# Side-chain replacements in a minibinder against CcmA

The target was the cell shape determination protein CcmA from unclassified Bacteroidota.

Target sequence: MAKMIEQEELGGINIIAPGTTLNGDIVTSGDCRIDGTVKGNISSNAKIIIGKNGSLEGDVKCKSIDIEGFVKANINATDLLCLKSTANLIGNIHVGKISIEPGANFAGSCTMQSTNTKSV

Starting minibinder: SYYVFITFGNVTLKIPAENNPTFDLRASEKKDDDGEPYSLLTIKLKGKVIAAAEYKNGKSKEVKLSQ

Co-folded model of the target and the binder:
Amino acid sequence: MAKMIEQEELGGINIIAPGTTLNGDIVTSGDCRIDGTVKGNISSNAKIIIGKNGSLEGDVKCKSIDIEGFVKANINATDLLCLKSTANLIGNIHVGKISIEPGANFAGSCTMQSTNTKSV
Amino acid sequence: SYYVFITFGNVTLKIPAENNPTFDLRASEKKDDDGEPYSLLTIKLKGKVIAAAEYKNGKSKEVKLSQ
């Protein structure tokens, strides 16, 4: 088996520009930056960024996600969910770790997954 | 016995848990009695607030809850 750099290490970036509305799903191995509106599901093996003016409504699967804009979603992030200070999140999340900047708005359930530290 | 760690600004809340716990989280902006803004994170389990943190004037503080 030839060792090539794995797609997610070299992963391209997918950008939804401001003023774009996508009604549908995104399935990718690479990063996504959403500065427009997505109504549908996003599945990525990498990082998703919802920009300050971005809007997402639908289910999300990813490794990590940074939210600056509006998200109404059920989110499954295997590693980290970060709510930036301008974020508005509505929905239920399953996540390894959650980091919340003051200023963020969130109301929902958060189920923590196996990446957290085990302790007695 | 497990702990989960939730970060709010520069404070990390350490919350005792069993298995993959599900919390109700609310992060929002509030005003104190003098009308000054602050940020509040509350973490509920089964309808009870079990942890909370505040952020005001560049400082995060864990809110101690009496039992």

All structures and changes in binding were computed rather than measured.

## 1. Tyr2Asp + Ser28Ala

The Tyr2Asp + Ser28Ala design's predicted affinity was about that of the starting binder, which remained the reference. Asp2 reached target Ser114, whereas tyrosine had lacked a stable contact. Ala28, like serine, only grazed target Ala104, suggesting that the hydroxyl contributed little.

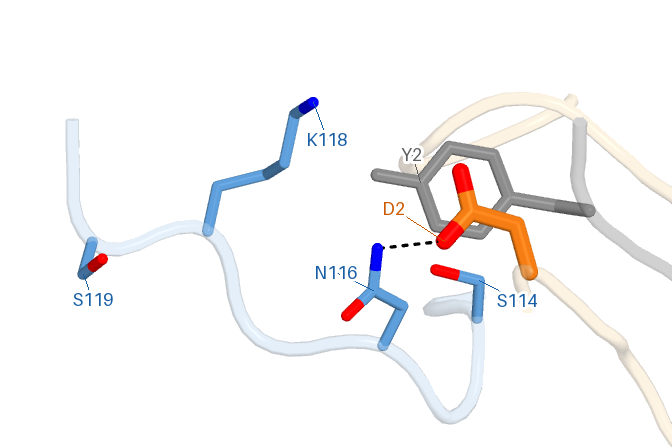
Tyr2Asp near target Ser114 and Asn116, with the old side chain gray, the new one orange and target residues blue. In every panel, a dashed line is a polar contact in that particular model; some don't hold up in repeat predictions, and the text doesn't count them.

## 2. Ile6Tyr + Asp24Thr

The Ile6Tyr + Asp24Thr design lost much of its predicted affinity and was discarded. No reliable complex emerged. Binder Ile6 had rested against target Ile98, while Asp24 was peripheral, so a bulky phenol may have crowded a snug aliphatic contact.

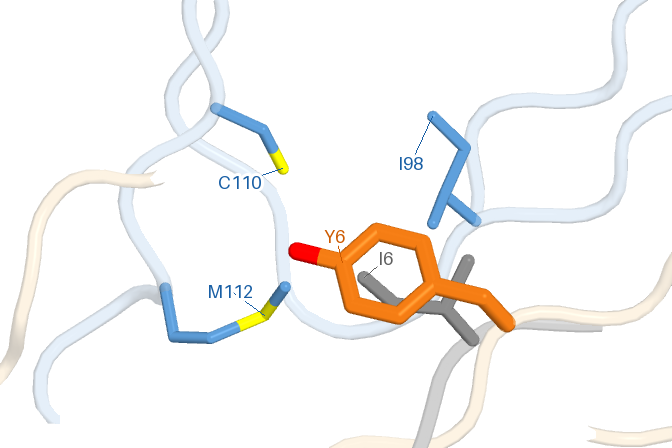
Ile6Tyr with target Ile98, Cys110 and Met112.

## 3. Asn20Ile + Tyr55Met

Computed affinity following Asn20Ile + Tyr55Met turned out far lower, and neither replacement was kept. Binder Asn20 had lain against target Gln113, but isoleucine only brushed target Thr111 and Met112. Met55 still met target Pro102, though a flexible chain may cover proline less well than an aromatic ring.

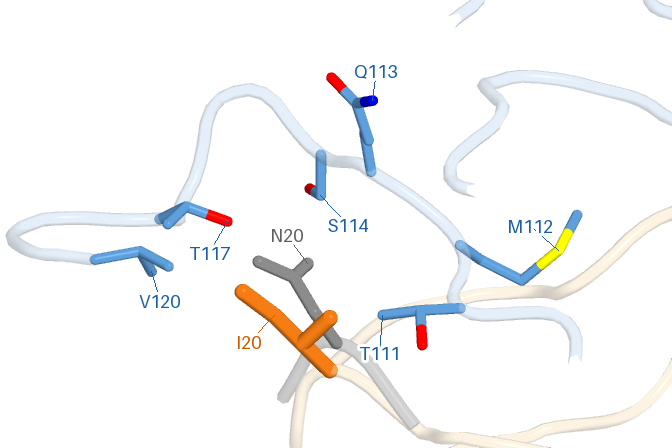
Asn20Ile with target Thr111, Met112 and Gln113.

## 4. Phe8Ile + Arg26Lys

The Phe8Ile + Arg26Lys design's predicted affinity fell far below that of the reference, which stood. Its placement on the target was uncertain. Binder Phe8 had spanned target Ile100 and Pro102, which the shorter isoleucine perhaps could not do. The other replacement conserved charge at a marginal contact.

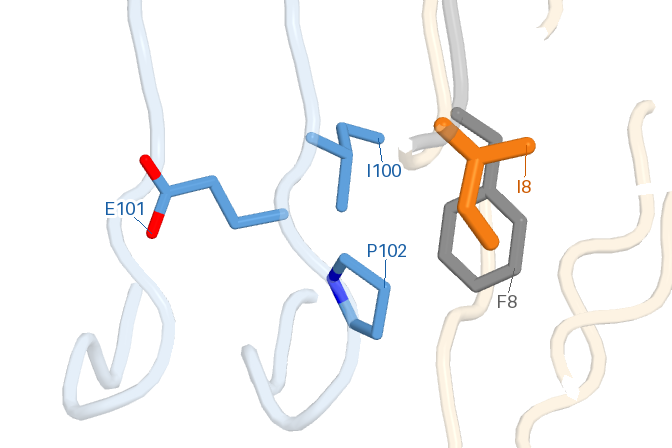
Phe8Ile with target Ile100, Glu101 and Pro102.

## 5. Val4Ile + Phe5Tyr

The Val4Ile + Phe5Tyr design lost affinity in the prediction and was dropped. Binder position 4 stayed against target Met112, and position 5 remained peripheral. Farther away, binder Glu29 ceased to lean on target Gly103, but the contacts offered no clear explanation.

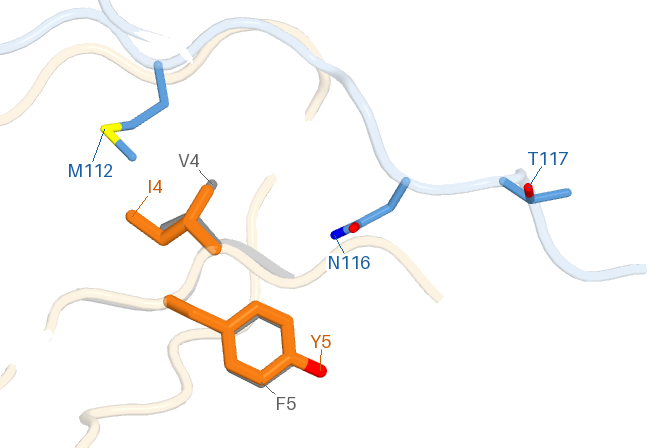
Val4Ile and Phe5Tyr with target Met112, Asn116 and Thr117.

## 6. Pro21Ala + Leu25Lys

Predicted affinity following Pro21Ala + Leu25Lys was much lower, leaving the reference unchanged. The complex could not be modelled convincingly. Binder Leu25 had nestled against target Phe106 and Cys110, a nonpolar site where burying a charge would probably be costly. Removing Pro21 may also have loosened a loop whose backbone hydrogen-bonded to target Met112.

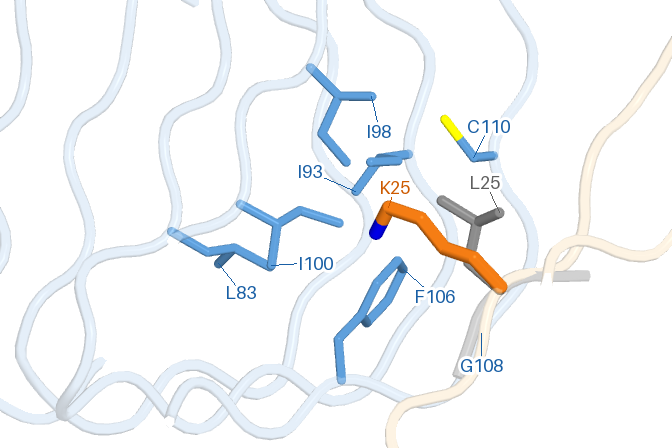
Leu25Lys, overlaid on the earlier design's pose, with target Ile98, Phe106 and Cys110.

## 7. Tyr3Asn + Ala27Gly

The Tyr3Asn + Ala27Gly design's computed affinity was far below the reference's, and it was set aside. No dependable binding mode was found. Binder Tyr3 had contacted target Ser119, and Ala27 had paired backbones with target Phe106. Glycine can form the same hydrogen bonds, but its flexibility may have destabilized the strand.

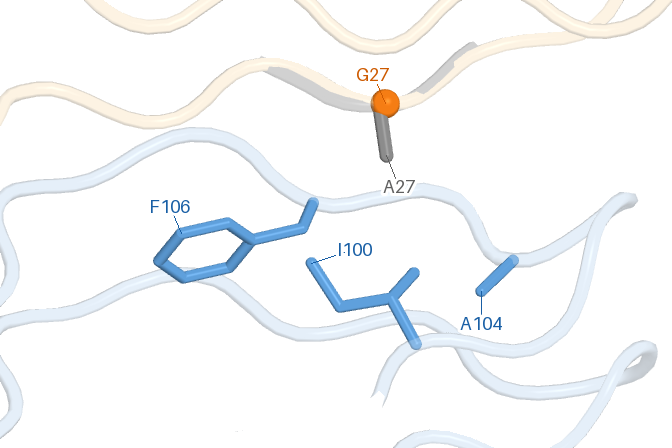
Ala27Gly with target Ile100, Ala104 and Phe106.

## 8. Tyr2Lys + Lys64Tyr

The Tyr2Lys + Lys64Tyr design gained predicted affinity and became the reference. Unlike tyrosine, binder Lys2 settled against target Ser114 and Asn116. Its long, flexible side chain may have suited this polar loop better than the short aspartate tried earlier. Position 64 had no lasting target contact before or after, although an indirect contribution remained possible.

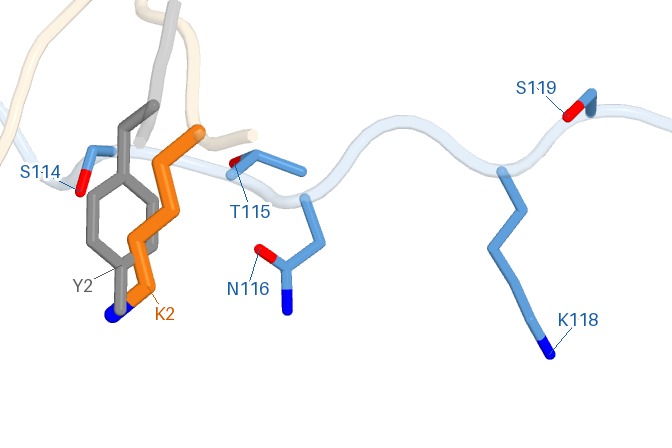
Tyr2Lys with target Ser114, Thr115 and Asn116.

## 9. Gly9Phe + Tyr55Leu

Modelled affinity following Gly9Phe + Tyr55Leu dropped steeply, and both replacements were abandoned. The binder's position became uncertain. Its Gly9 had hydrogen-bonded to the backbone of target Ile100 from a loop that may have needed glycine's small size or unusual torsions. Leu55, like methionine earlier, removed the aromatic ring beside target Pro102.

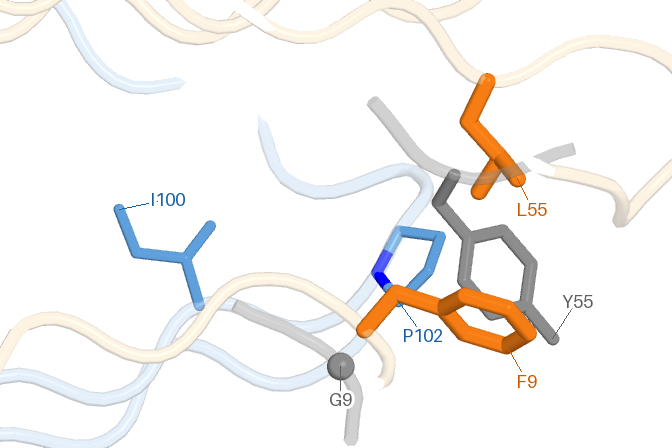
Gly9Phe and Tyr55Leu with target Ile100 and Pro102.

## 10. Phe8Tyr + Ser39Pro

The Phe8Tyr + Ser39Pro design's predicted affinity exceeded that of the reference, which it succeeded. Binder Tyr8 preserved the aromatic contact with target Ile100 and Pro102. Pro39 stayed against target Pro102, although the hydrogen bonds from binder Ser39 and Glu29 to the backbone of target Gly103 disappeared. Closer nonpolar packing may have outweighed that loss, but neither replacement was tested alone.

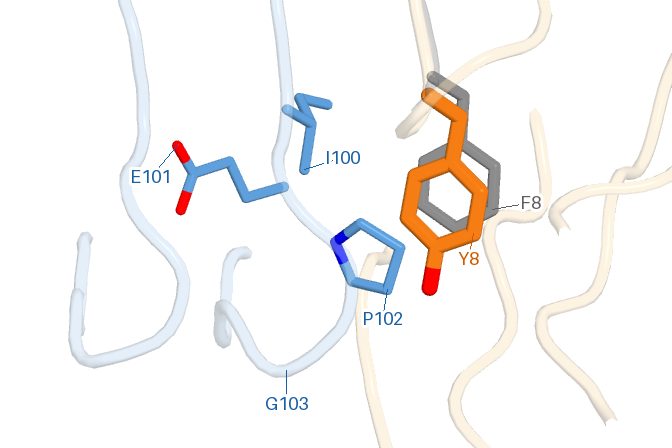
Phe8Tyr with target Ile100, Pro102 and Gly103.

## 11. Ser60Val + Glu62Ile

The Ser60Val + Glu62Ile design gained computed affinity and was adopted as the reference. Binder position 60 still only skimmed target Pro102, and position 62 still had no persistent partner. Elsewhere, binder Leu25 acquired a contact with target Ile98. Valine and isoleucine favor β-strands, so the effect may have come indirectly, through a firmer binder sheet.

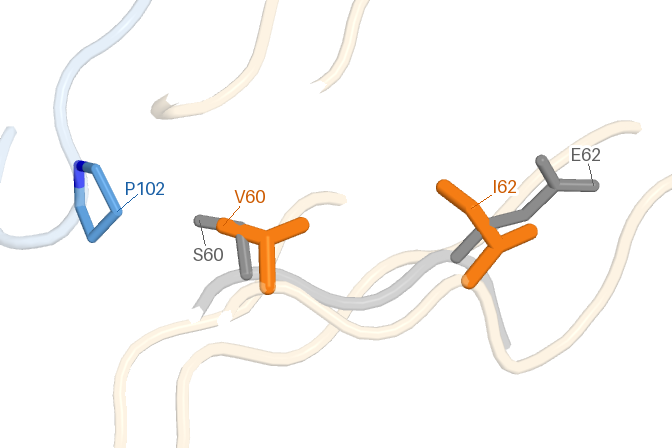
Ser60Val and Glu62Ile with target Pro102.

## 12. Leu25Gln + Pro39Leu

Predicted affinity following Leu25Gln + Pro39Leu proved far lower, so the reference was retained. No trustworthy complex was obtained. Binder Leu25 had sat among target Ile98, Phe106 and Cys110, where a polar amide would probably lack partners. Leucine may also have been too large for the place Pro39 had occupied against target Pro102 and Gly103.

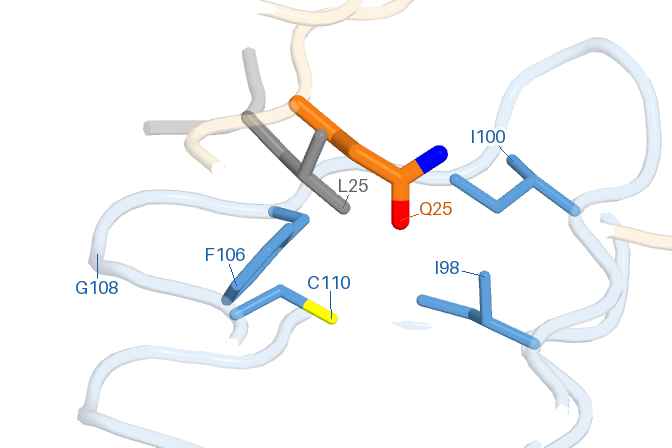
Leu25Gln with target Ile98, Phe106 and Cys110.

## 13. Asn20Tyr + Leu25Gln

The Asn20Tyr + Leu25Gln design's expected affinity was far below the reference's, and it was not pursued. Docking was again unresolved. Binder Asn20 had adjoined target Met112 and Gln113, where tyrosine may have fitted poorly. The recurring loss with polar residues at binder position 25 suggested a hydrophobic requirement there, though another replacement always accompanied them.

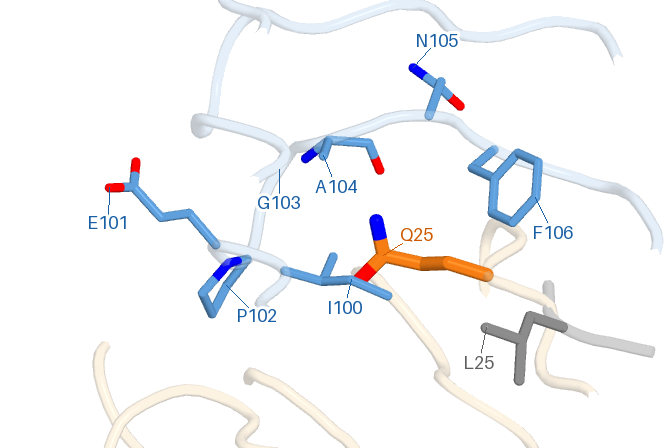
Leu25Gln, overlaid on the earlier design's pose, with target Ile100, Ala104 and Phe106.

## 14. Thr7Met + Tyr8Ile

The Thr7Met + Tyr8Ile design lost substantial predicted affinity and was rejected. It found no well-defined position on the target. Binder Thr7 had lain against target Ser99 while pairing backbones with target Ile98 and Ile100, an arrangement that its β-branching may have steadied. Isoleucine at position 8 again removed the ring over target Ile100 and Pro102.

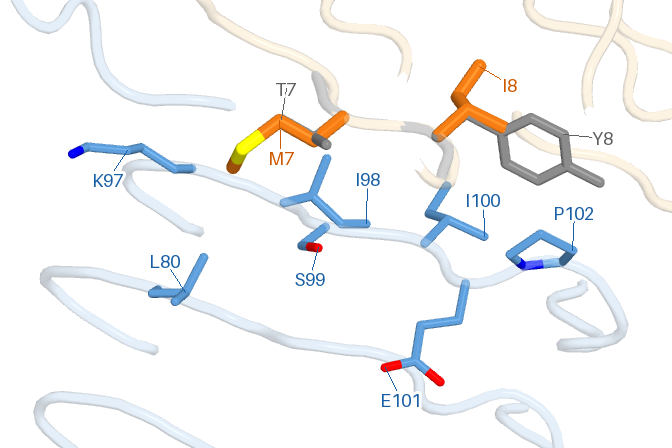
Thr7Met and Tyr8Ile with target Ile98, Ser99, Ile100 and Pro102.

## 15. Ala27Met + Leu41Tyr

Computed affinity following Ala27Met + Leu41Tyr fell sharply, and the reference stayed in place. The modelled complex was unreliable. Binder Ala27 had paired with target Phe106, and Leu41 had abutted target Ile100, so enlarging both may have overfilled the interface. With the earlier glycine result, this hinted that alanine balanced compactness and backbone stability.

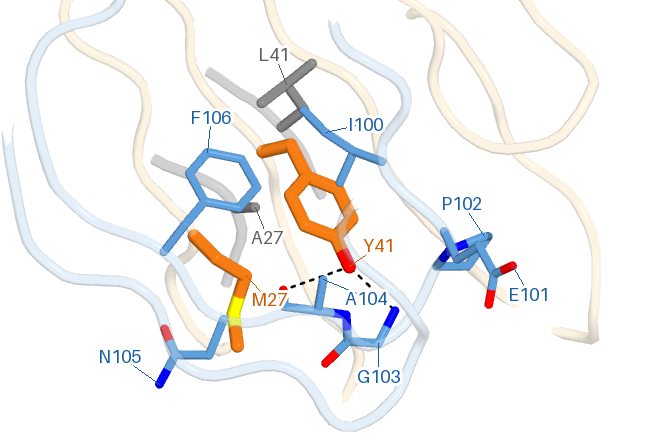
Ala27Met and Leu41Tyr with target Ile100, Ala104 and Phe106.

## 16. Phe23Leu + Asp24Glu

The Phe23Leu + Asp24Glu design's predicted affinity roughly matched the reference's, and it was not carried forward. Binder Leu23 kept the backbone pairing with target Cys110 but lost phenylalanine's contact with target Met112. The longer Glu24 pressed against target Ser109, which aspartate had only grazed, perhaps compensating.

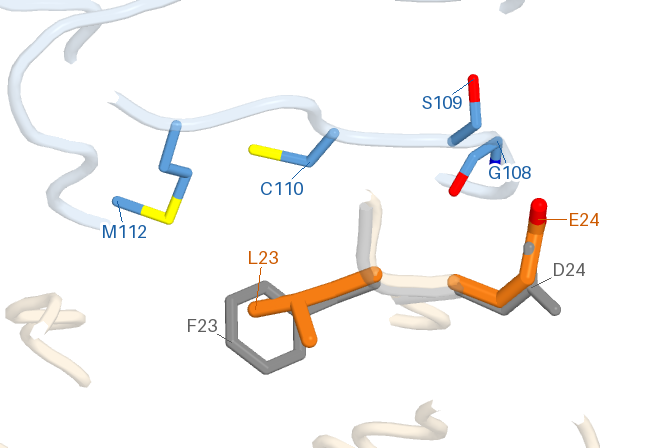
Phe23Leu and Asp24Glu with target Ser109, Cys110 and Met112.

## What the predictions favored

The best design carried Tyr2Lys + Phe8Tyr + Ser39Pro + Ser60Val + Glu62Ile + Lys64Tyr. It had a confidently modelled interface and was predicted to bind far better than the starting binder.

Final minibinder: SKYVFITYGNVTLKIPAENNPTFDLRASEKKDDDGEPYPLLTIKLKGKVIAAAEYKNGKVKIVYLSQ

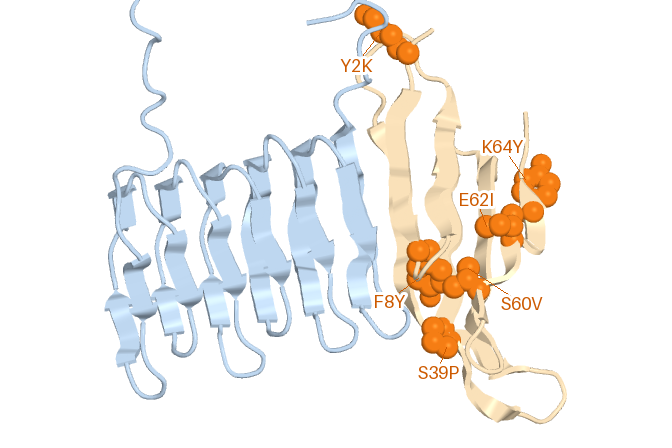
The final complex, with the target pale blue, the binder pale orange and side chains differing from the start as orange spheres.

The predictions favored backbone pairing along two target strands: binder Thr7 and Gly9 with target Ile98 and Ile100, and binder positions 21, 23, 25 and 27 with target Met112, Cys110, Gly108 and Phe106, respectively. Aliphatic binder residues at 4, 6, 25 and 41 covered the hydrophobic surface formed by target Ile98, Ile100, Phe106, Cys110 and Met112. Target Pro102 appeared to prefer aromatic rings at binder positions 8 and 55, with a compact proline at 39. At the other end, binder Lys2 and Asn20 suited the target's polar loop, and strand-forming residues at binder positions 60 and 62 may have helped indirectly.

Because replacements came in pairs, these individual preferences remained inferences. The predictions argued against polar or charged side chains at binder position 25, loss of the rings at 8 or 55, added bulk at 6, 9, 27 or 41, and glycine at 27.